Student: The target is a calmodulin-binding domain-containing protein from Percomorphaceae.

Target sequence: MLTPKFHHFISHNLRPQIKNTAANVLRETWLIYKNTKLVKKVDRARVRHHQRKFLQAIHELRRLKMEQRKLTDQANTVADLAKTQNMMYDLVTELQHRSGEMDRRIVVLEQKLDSILLGVQSLPVVLSQAVTKLQRDFLDDLACRVHFLSSSLSSECFSAPPKQLCPGSTTPETPYS

Starting minibinder: DKKEIQELIDELDEAFEDIGSEESIKKIVSLLKKLAEALEESDDYDYKKNSGPIKKLAKAAESLLD

The two are predicted to dock like this:
């Protein structure tokens, strides 16, 4: 975008100035040569005048060629910077996408770890409750069997079986320690 | 001939004063080549020795057309 503007300026403003200055160098070269080699009597003042003009034209030509090179280098630098900026934008966008993907994966892993932790923490409690229930059921069953056997044996005795062993022992809420 | 050489020098002076266009540079190249030939054909050694430098000047002028 900026590069065509630089090339247009160089071709339409700077190149004609370079050609005109080069033509001036050529003219002064001819006049120096004519007044030193092609005349019978050398006018040293005239020769010195054209030598000064020649040096002025040479310096101006060098200045214009330096300006042309500077503008060409600036145009190329601007194009290279624009390309680099586009490449950096693409890289940053890709890194942001990958970082967001990693953050989502971390959140999912944290959720799975929390679920595993809760499951692990609940296992001792569930096992303790199951063991306690089994112990209560066993003791209640044992108490009922003792009561049944006591009733069978007391058919020889005149007293009823003990009531304490059946009613109070069927539901322990806690496991045996 | 000395007369021919001086006429070419005078024509070159006029052409160099009017230098600017591609047409004027082409005229200068043509005149410089003619001057170089006239100098080379001269019996005078002082003129003849200047043919080489004038040919170099014509070549320099020709390079401006590029």
């Amino acid at each position: 975008m900026l590069t065509p503007k630089f090339h247009h300026f160089i071709s339409h403003n700077l190149r004609p100035q370079i050609k005109n200055t080069a033509a001036n160098v050529l003219r002064e070269t001819w006049l120096i040569y004519k007044n030193t080699k092609l005349v019978k009597k050398v006018d040293r003042a005239r020769v010195r005048h054209h030598q000064r003009k020649f040096l002025q034209a040479i310096h101006e030509l060098r200045r214009l060629k330096m300006e042309q090179r500077k503008l060409t280098d600036q145009a190329n630098t601007v194009a290279d910077l624009a390309k680099t900026q586009n490449m950096m934008y693409d890289l940053v966008t890709e890194l942001q996408h990958r970082s967001g993907e990693m953050d989502r994966r971390i959140v999912v892993l944290e959720q799975k770890l929390d679920s595993i932790l809760l499951g692990v923490q609940s296992l001792p409690v569930v096992l303790s409750q199951a063991v306690t229930k089994l112990q209560r059921d066993f003791l209640d069953d044992l108490a009922c069997r003792v009561h049944f056997l006591s009733s069978s044996l007391s058919s020889e005795c005149f007293s009823a079986p003990p009531k304490q062993l059946c009613p109070g022992s069927t539901t322990p809420e806690t496991p045996y320690s | 001939d000395k007369k021919e050489i001086q006429e070419l020098i005078d024509e070159l002076d006029e052409a160099f004063e009017d230098i600017g266009s591609e047409e004027s540079i082409k005229k200068i190249v043509s005149l410089l080549k003619k001057l170089a030939e006239a100098l080379e054909e001269s019996d005078d050694y002082d003129y003849k020795k200047n043919s080489g430098p004038i040919k170099k000047l014509a070549k320099a002028a020709e390079s401006l057309l590029d």

Every structure and outcome here is a prediction, with no binding measurements behind it. What does F16D+L35D+N50V+L64I do to the binder?

Tutor: It is predicted to be severely damaging, leaving no reliable bound pose. Binder Phe16 in helix 1 and Leu35 in helix 2 normally rest against target Trp30, and charged aspartates probably suit that greasy surface poorly. Valine also cannot make binder Asn50's hydrogen bond to target Tyr33. The starting design remains the template.

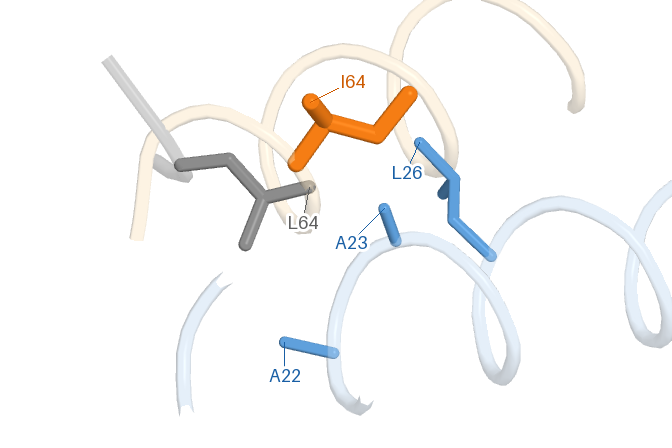
L64I overlaid on the earlier pose near target Ala22, Ala23 and Leu26, with the old side chain gray, the new orange and target residues blue. Only one of the repeated predictions is pictured each time, with dashes for its possible hydrogen bonds; only those that persist from model to model count as bonds in the text.

Student: What about I54Y+A61E, in helix 3?

Tutor: The pair is predicted to be very damaging. Binder Tyr54 reaches target Trp30 and Leu38 as well as Tyr33, but binder Asn50 loses its hold on Tyr33. The larger ring may displace that neighbor, while Glu61 puts a charge against target Leu26.

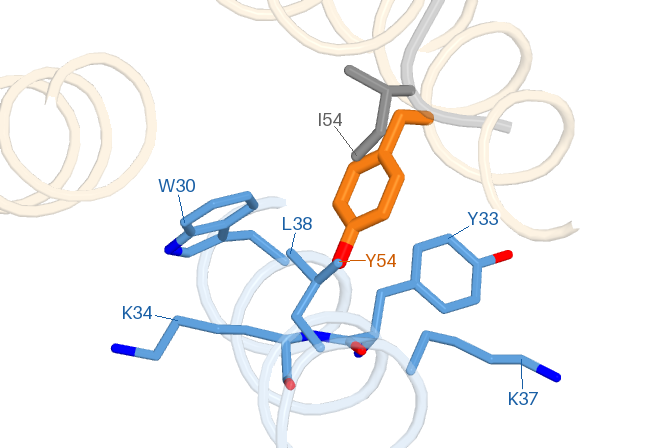
I54Y with target Trp30, Tyr33, Lys34, Lys37 and Leu38.

Student: And D13E+A61V?

Tutor: This design is predicted to be tolerated, without improving on the template. Binder Glu13 keeps aspartate's salt bridge to target Lys34 but drops the hydrogen bond to Trp30, which thus seems dispensable here. Binder Val61 still meets target Leu26.

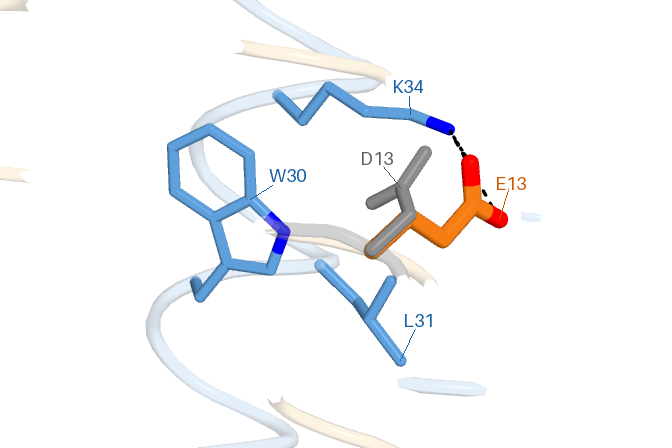
D13E with target Trp30, Leu31 and Lys34.

Student: How does I9M+L12I+F16N+A61R fare?

Tutor: Together they are predicted to be tolerated, so the template stays. Binder Met9 and Ile12 preserve the nonpolar contacts with target Trp30. Binder Asn16 gives up target Leu26 and Trp30 but still holds Arg27. New contacts may compensate, including a hydrogen bond from binder Arg61 to target Leu26's backbone.

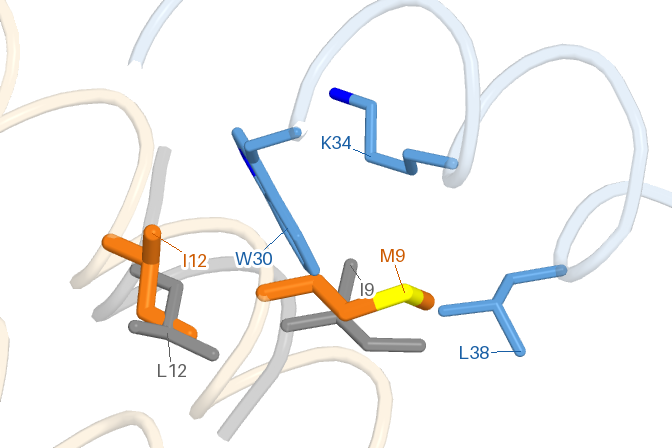
I9M and L12I with target Trp30, Lys34 and Leu38.

Student: What happens with L32F+N50H?

Tutor: It is predicted to be advantageous and becomes the template. Binder Phe32, in helix 2, offers target Trp30 an aromatic partner in place of leucine. His50, in helix 3, retains the hydrogen bond to target Tyr33 and adds contact with Lys37. Either ring could account for the gain.

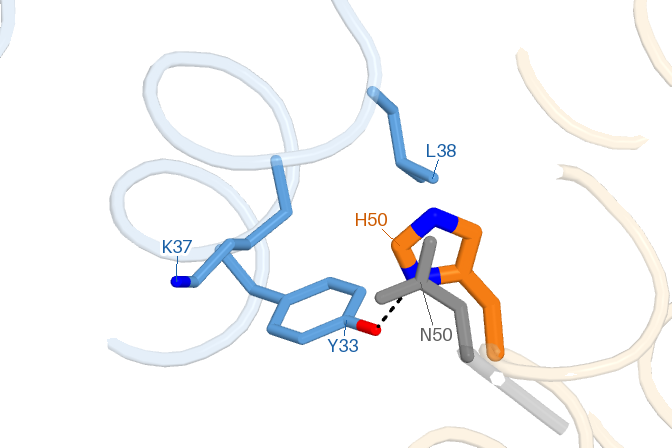
N50H with target Tyr33, Lys37 and Leu38.

Student: And F16M+H50Y on that template?

Tutor: That is predicted to be damaging. Binder Met16 touches the same target residues as phenylalanine, whereas Tyr50 trades the hydrogen bond to target Tyr33 for one to Lys37's backbone. The trade may be the cost, though methionine could also fit less snugly.

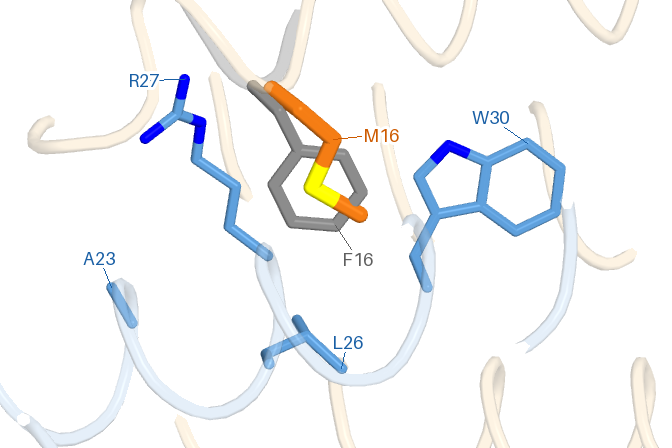
F16M with target Ala23, Leu26, Arg27 and Trp30.

Student: What of I9V+D13E+I19Y+A61L?

Tutor: These are predicted to be highly damaging, and no dependable complex emerges. Glu13 was accepted earlier, so suspicion falls elsewhere. Valine shortens binder Ile9's reach toward target Trp30, and tyrosine may crowd the loop where binder Ile19 meets target Ala23 and Arg27.

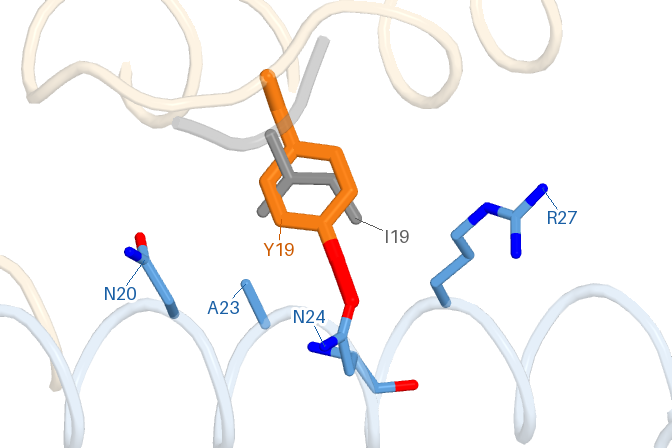
I19Y with target Asn20, Ala23, Asn24 and Arg27.

Student: How about I9K+D13Y+I28F+P53A?

Tutor: It is predicted to be severely damaging, with the pose uncertain. The binder loses Asp13's negative charge and gains a positive Lys9 near target Lys34, plausibly turning attraction into repulsion. Alanine also replaces binder Pro53, which lay against target Tyr33.

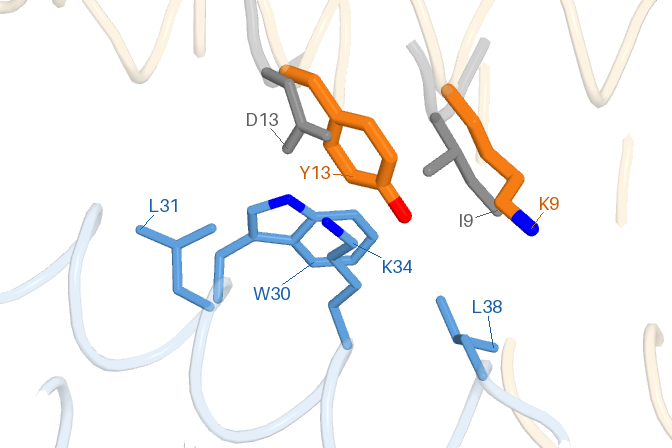
D13Y and I9K with target Trp30, Leu31, Lys34 and Leu38.

Student: And I25L+L57M?

Tutor: The swap is predicted to be tolerated, and the template is unchanged. Binder Leu25 only grazes target Lys19. Position 57, in helix 3, shifts from target Thr29 to Trp30 and Tyr33, apparently an even exchange for a flexible nonpolar chain.

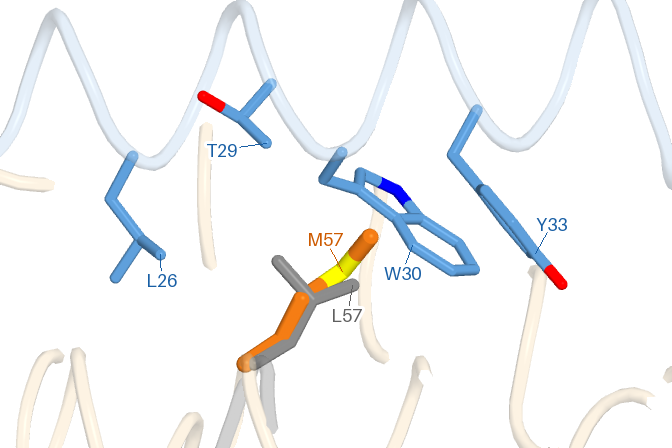
L57M with target Leu26, Thr29, Trp30 and Tyr33.

Student: What does I19M+I28V+L57I+L64K do?

Tutor: This set is predicted to be strongly damaging. Binder Leu64, near the end of helix 3, covered target Ala22, Ala23 and Leu26, whereas lysine finds no lasting partner. Its charge probably disfavors that nonpolar patch. Binder Met19 also loses isoleucine's contact with target Arg27.

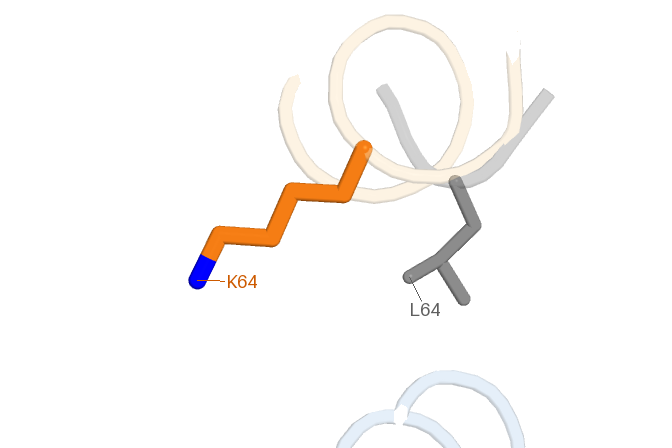
L64K, with the old binder overlaid on the new pose and no target residue near enough to draw.

Student: And D18G+I28Y+I54M+L64F?

Tutor: The combination is predicted to be advantageous, making it the new template. Binder Phe64 spreads across target Ala22, Val25, Leu26 and Leu61, with a backbone hydrogen bond to Lys19. Binder Tyr28 reaches target Ala23 and Leu26, where isoleucine had no steady contact, and Met54 adds Trp30 to Tyr33.

In the binder's loop, Gly18 and Gly20 form backbone hydrogen bonds to target Arg27 and Asn20, respectively, and nearby Glu22 forms a salt bridge with target Arg15. Better nonpolar coverage and a more pliable loop may both help, but the credit cannot be divided.

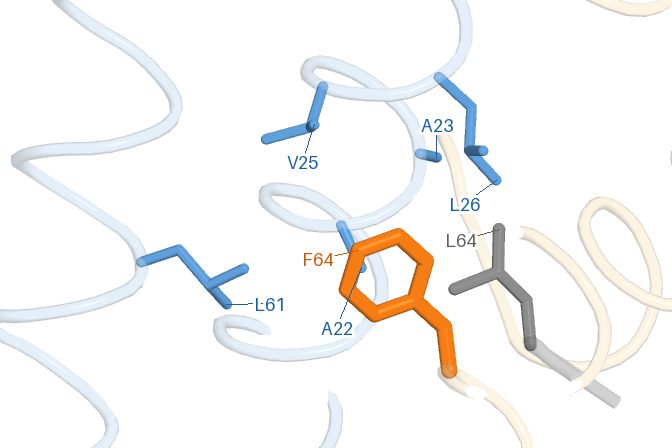
L64F with target Ala22, Ala23, Val25, Leu26 and Leu61.

Student: What comes of D13I+M54W+L57T+A60Y?

Tutor: It is predicted to be very damaging, giving no credible pose. Isoleucine cannot make binder Asp13's salt bridge to target Lys34. Bulky Trp54 may crowd target Trp30 and Tyr33, echoing the Tyr54 design, while Thr57 offers less nonpolar surface.

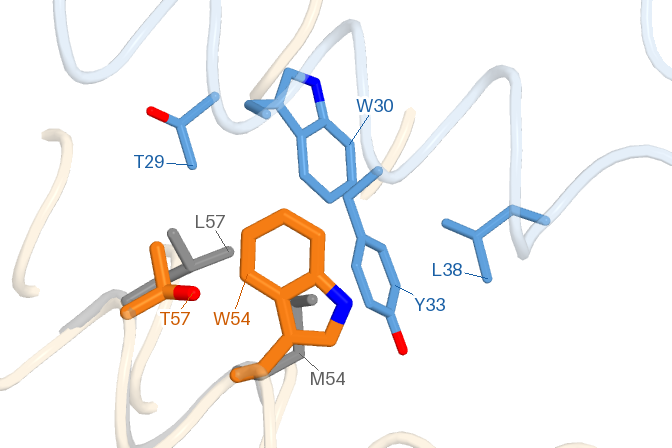
M54W and L57T overlaid on the earlier pose near target Thr29, Trp30, Tyr33 and Leu38.

Student: Does I25L+L57M behave differently on this template?

Tutor: Again it is predicted to be tolerated, and it is not carried forward. Binder Leu25 keeps target Lys19 and exchanges Leu26 for Ala23, while Met57 touches target Thr29 and Trp30. Both sites seem to accept similar nonpolar chains.

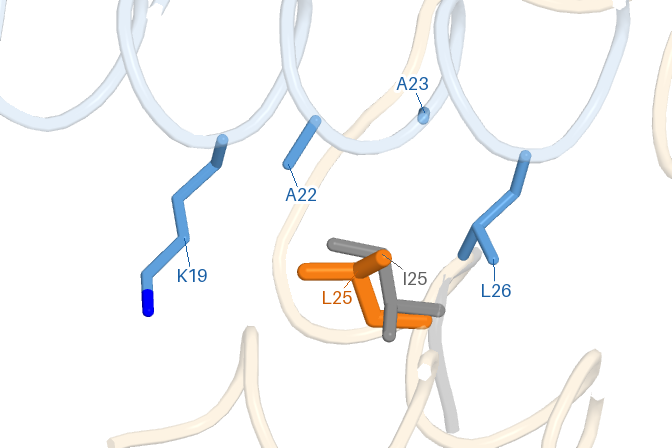
I25L with target Lys19, Ala22, Ala23 and Leu26.

Student: And E22Y+L35V+M54L+F64Q?

Tutor: This design is predicted to be highly damaging, and its placement is unreliable. Tyrosine removes binder Glu22's charge opposite target Arg15, polar glutamine replaces the ring covering target Val25 and Leu26, and valine shortens binder Leu35 beside target Trp30. Any of these could contribute.

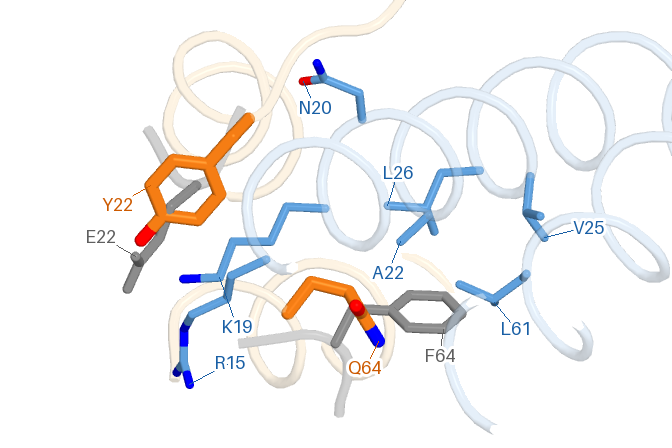
F64Q and E22Y with target Arg15, Lys19, Asn20, Ala22, Val25, Leu26 and Leu61.

Student: What about K2D+K56R?

Tutor: Both together are predicted to be tolerated, leaving the template in place. Neither binder position has a steady target contact before or after, which probably explains why even a charge reversal matters little.

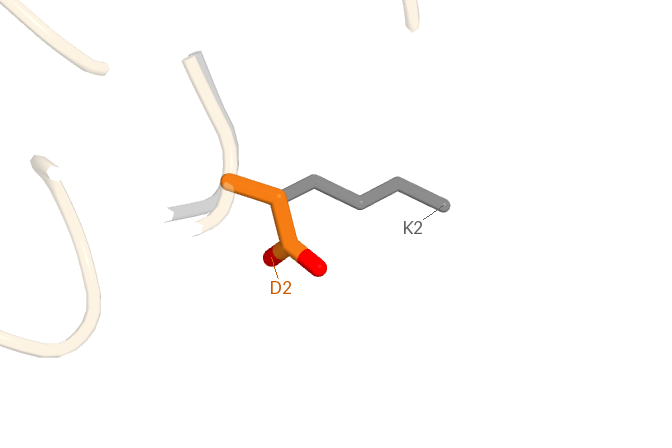
K2D, with no target residue near enough to draw.

Student: How does E41A+F64L do?

Tutor: It is predicted to be damaging. Binder position 41 stays off the interface, so position 64 is the likelier cause. Leucine touches only target Ala22 and Ala23, and the binder's Gly18, Gly20 and Glu22 lose their polar links to the target. The ring may therefore help seat that whole end of the binder.

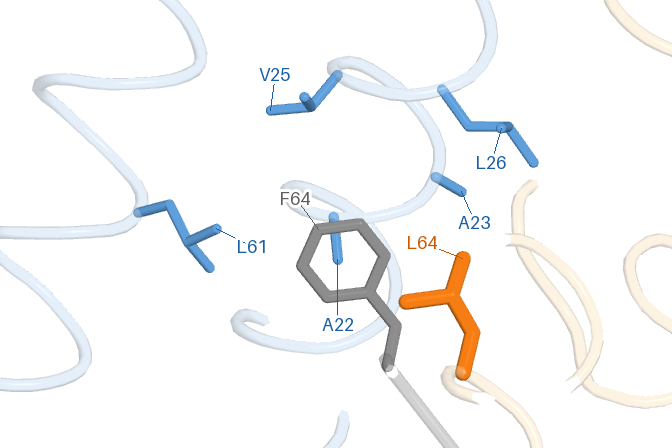
F64L with target Ala22, Ala23, Val25, Leu26 and Leu61.

Student: And I9M+I25L?

Tutor: The pair is predicted to be tolerated, with no net gain. Binder Met9 extends beyond target Trp30 to Lys34 and Leu38, but binder Glu22 loses target Arg15 and Tyr28 loses Leu26. These shifts may cancel.

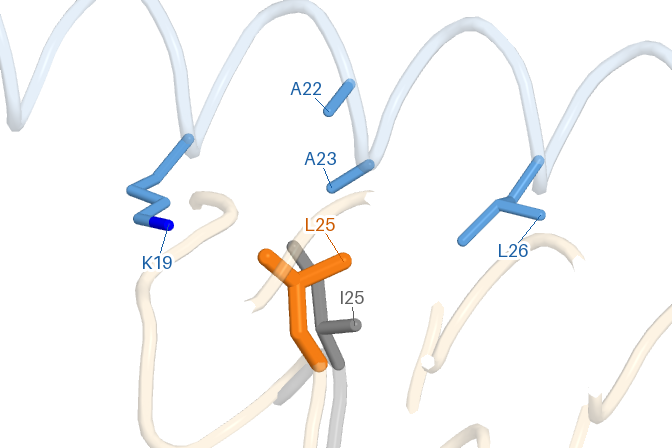
I25L with target Lys19, Ala22, Ala23 and Leu26.

Student: Which design comes out best overall?

Tutor: The template carrying D18G+I28Y+L32F+N50H+I54M+L64F, whose modelled interface is confident.

Final sequence: DKKEIQELIDELDEAFEGIGSEESIKKYVSLFKKLAEALEESDDYDYKKHSGPMKKLAKAAESFLD

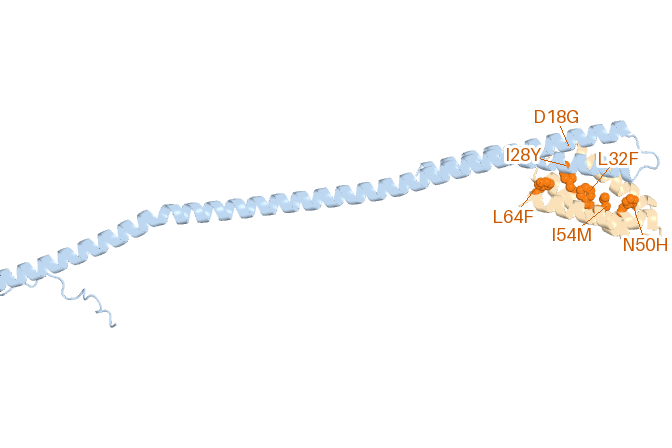
The whole final complex, with the target pale blue, the binder pale orange and side chains that differ from the start as orange spheres.

Student: So what does this target want from a binder?

Tutor: The predictions favor a nonpolar cradle for target Trp30, built from binder Ile9, Leu12, Phe16, Phe32, Leu35 and Met54. They also favor aromatic cover around target Leu26, from binder Tyr28 and especially Phe64. Along the edges, they favor His50 hydrogen bonding to target Tyr33, a glycine-containing loop near target Asn20 and Arg27, and acidic residues at binder positions 13 and 22 facing target Lys34 and Arg15. Binder positions 9, 25 and 57 accept some similar nonpolar chains.

The likely things to avoid are aspartates in the cradle, large rings at binder position 54, loss of the acid at 13, and smaller or polar residues at 64. Those warnings are inferences, since each comes from replacements made in combination.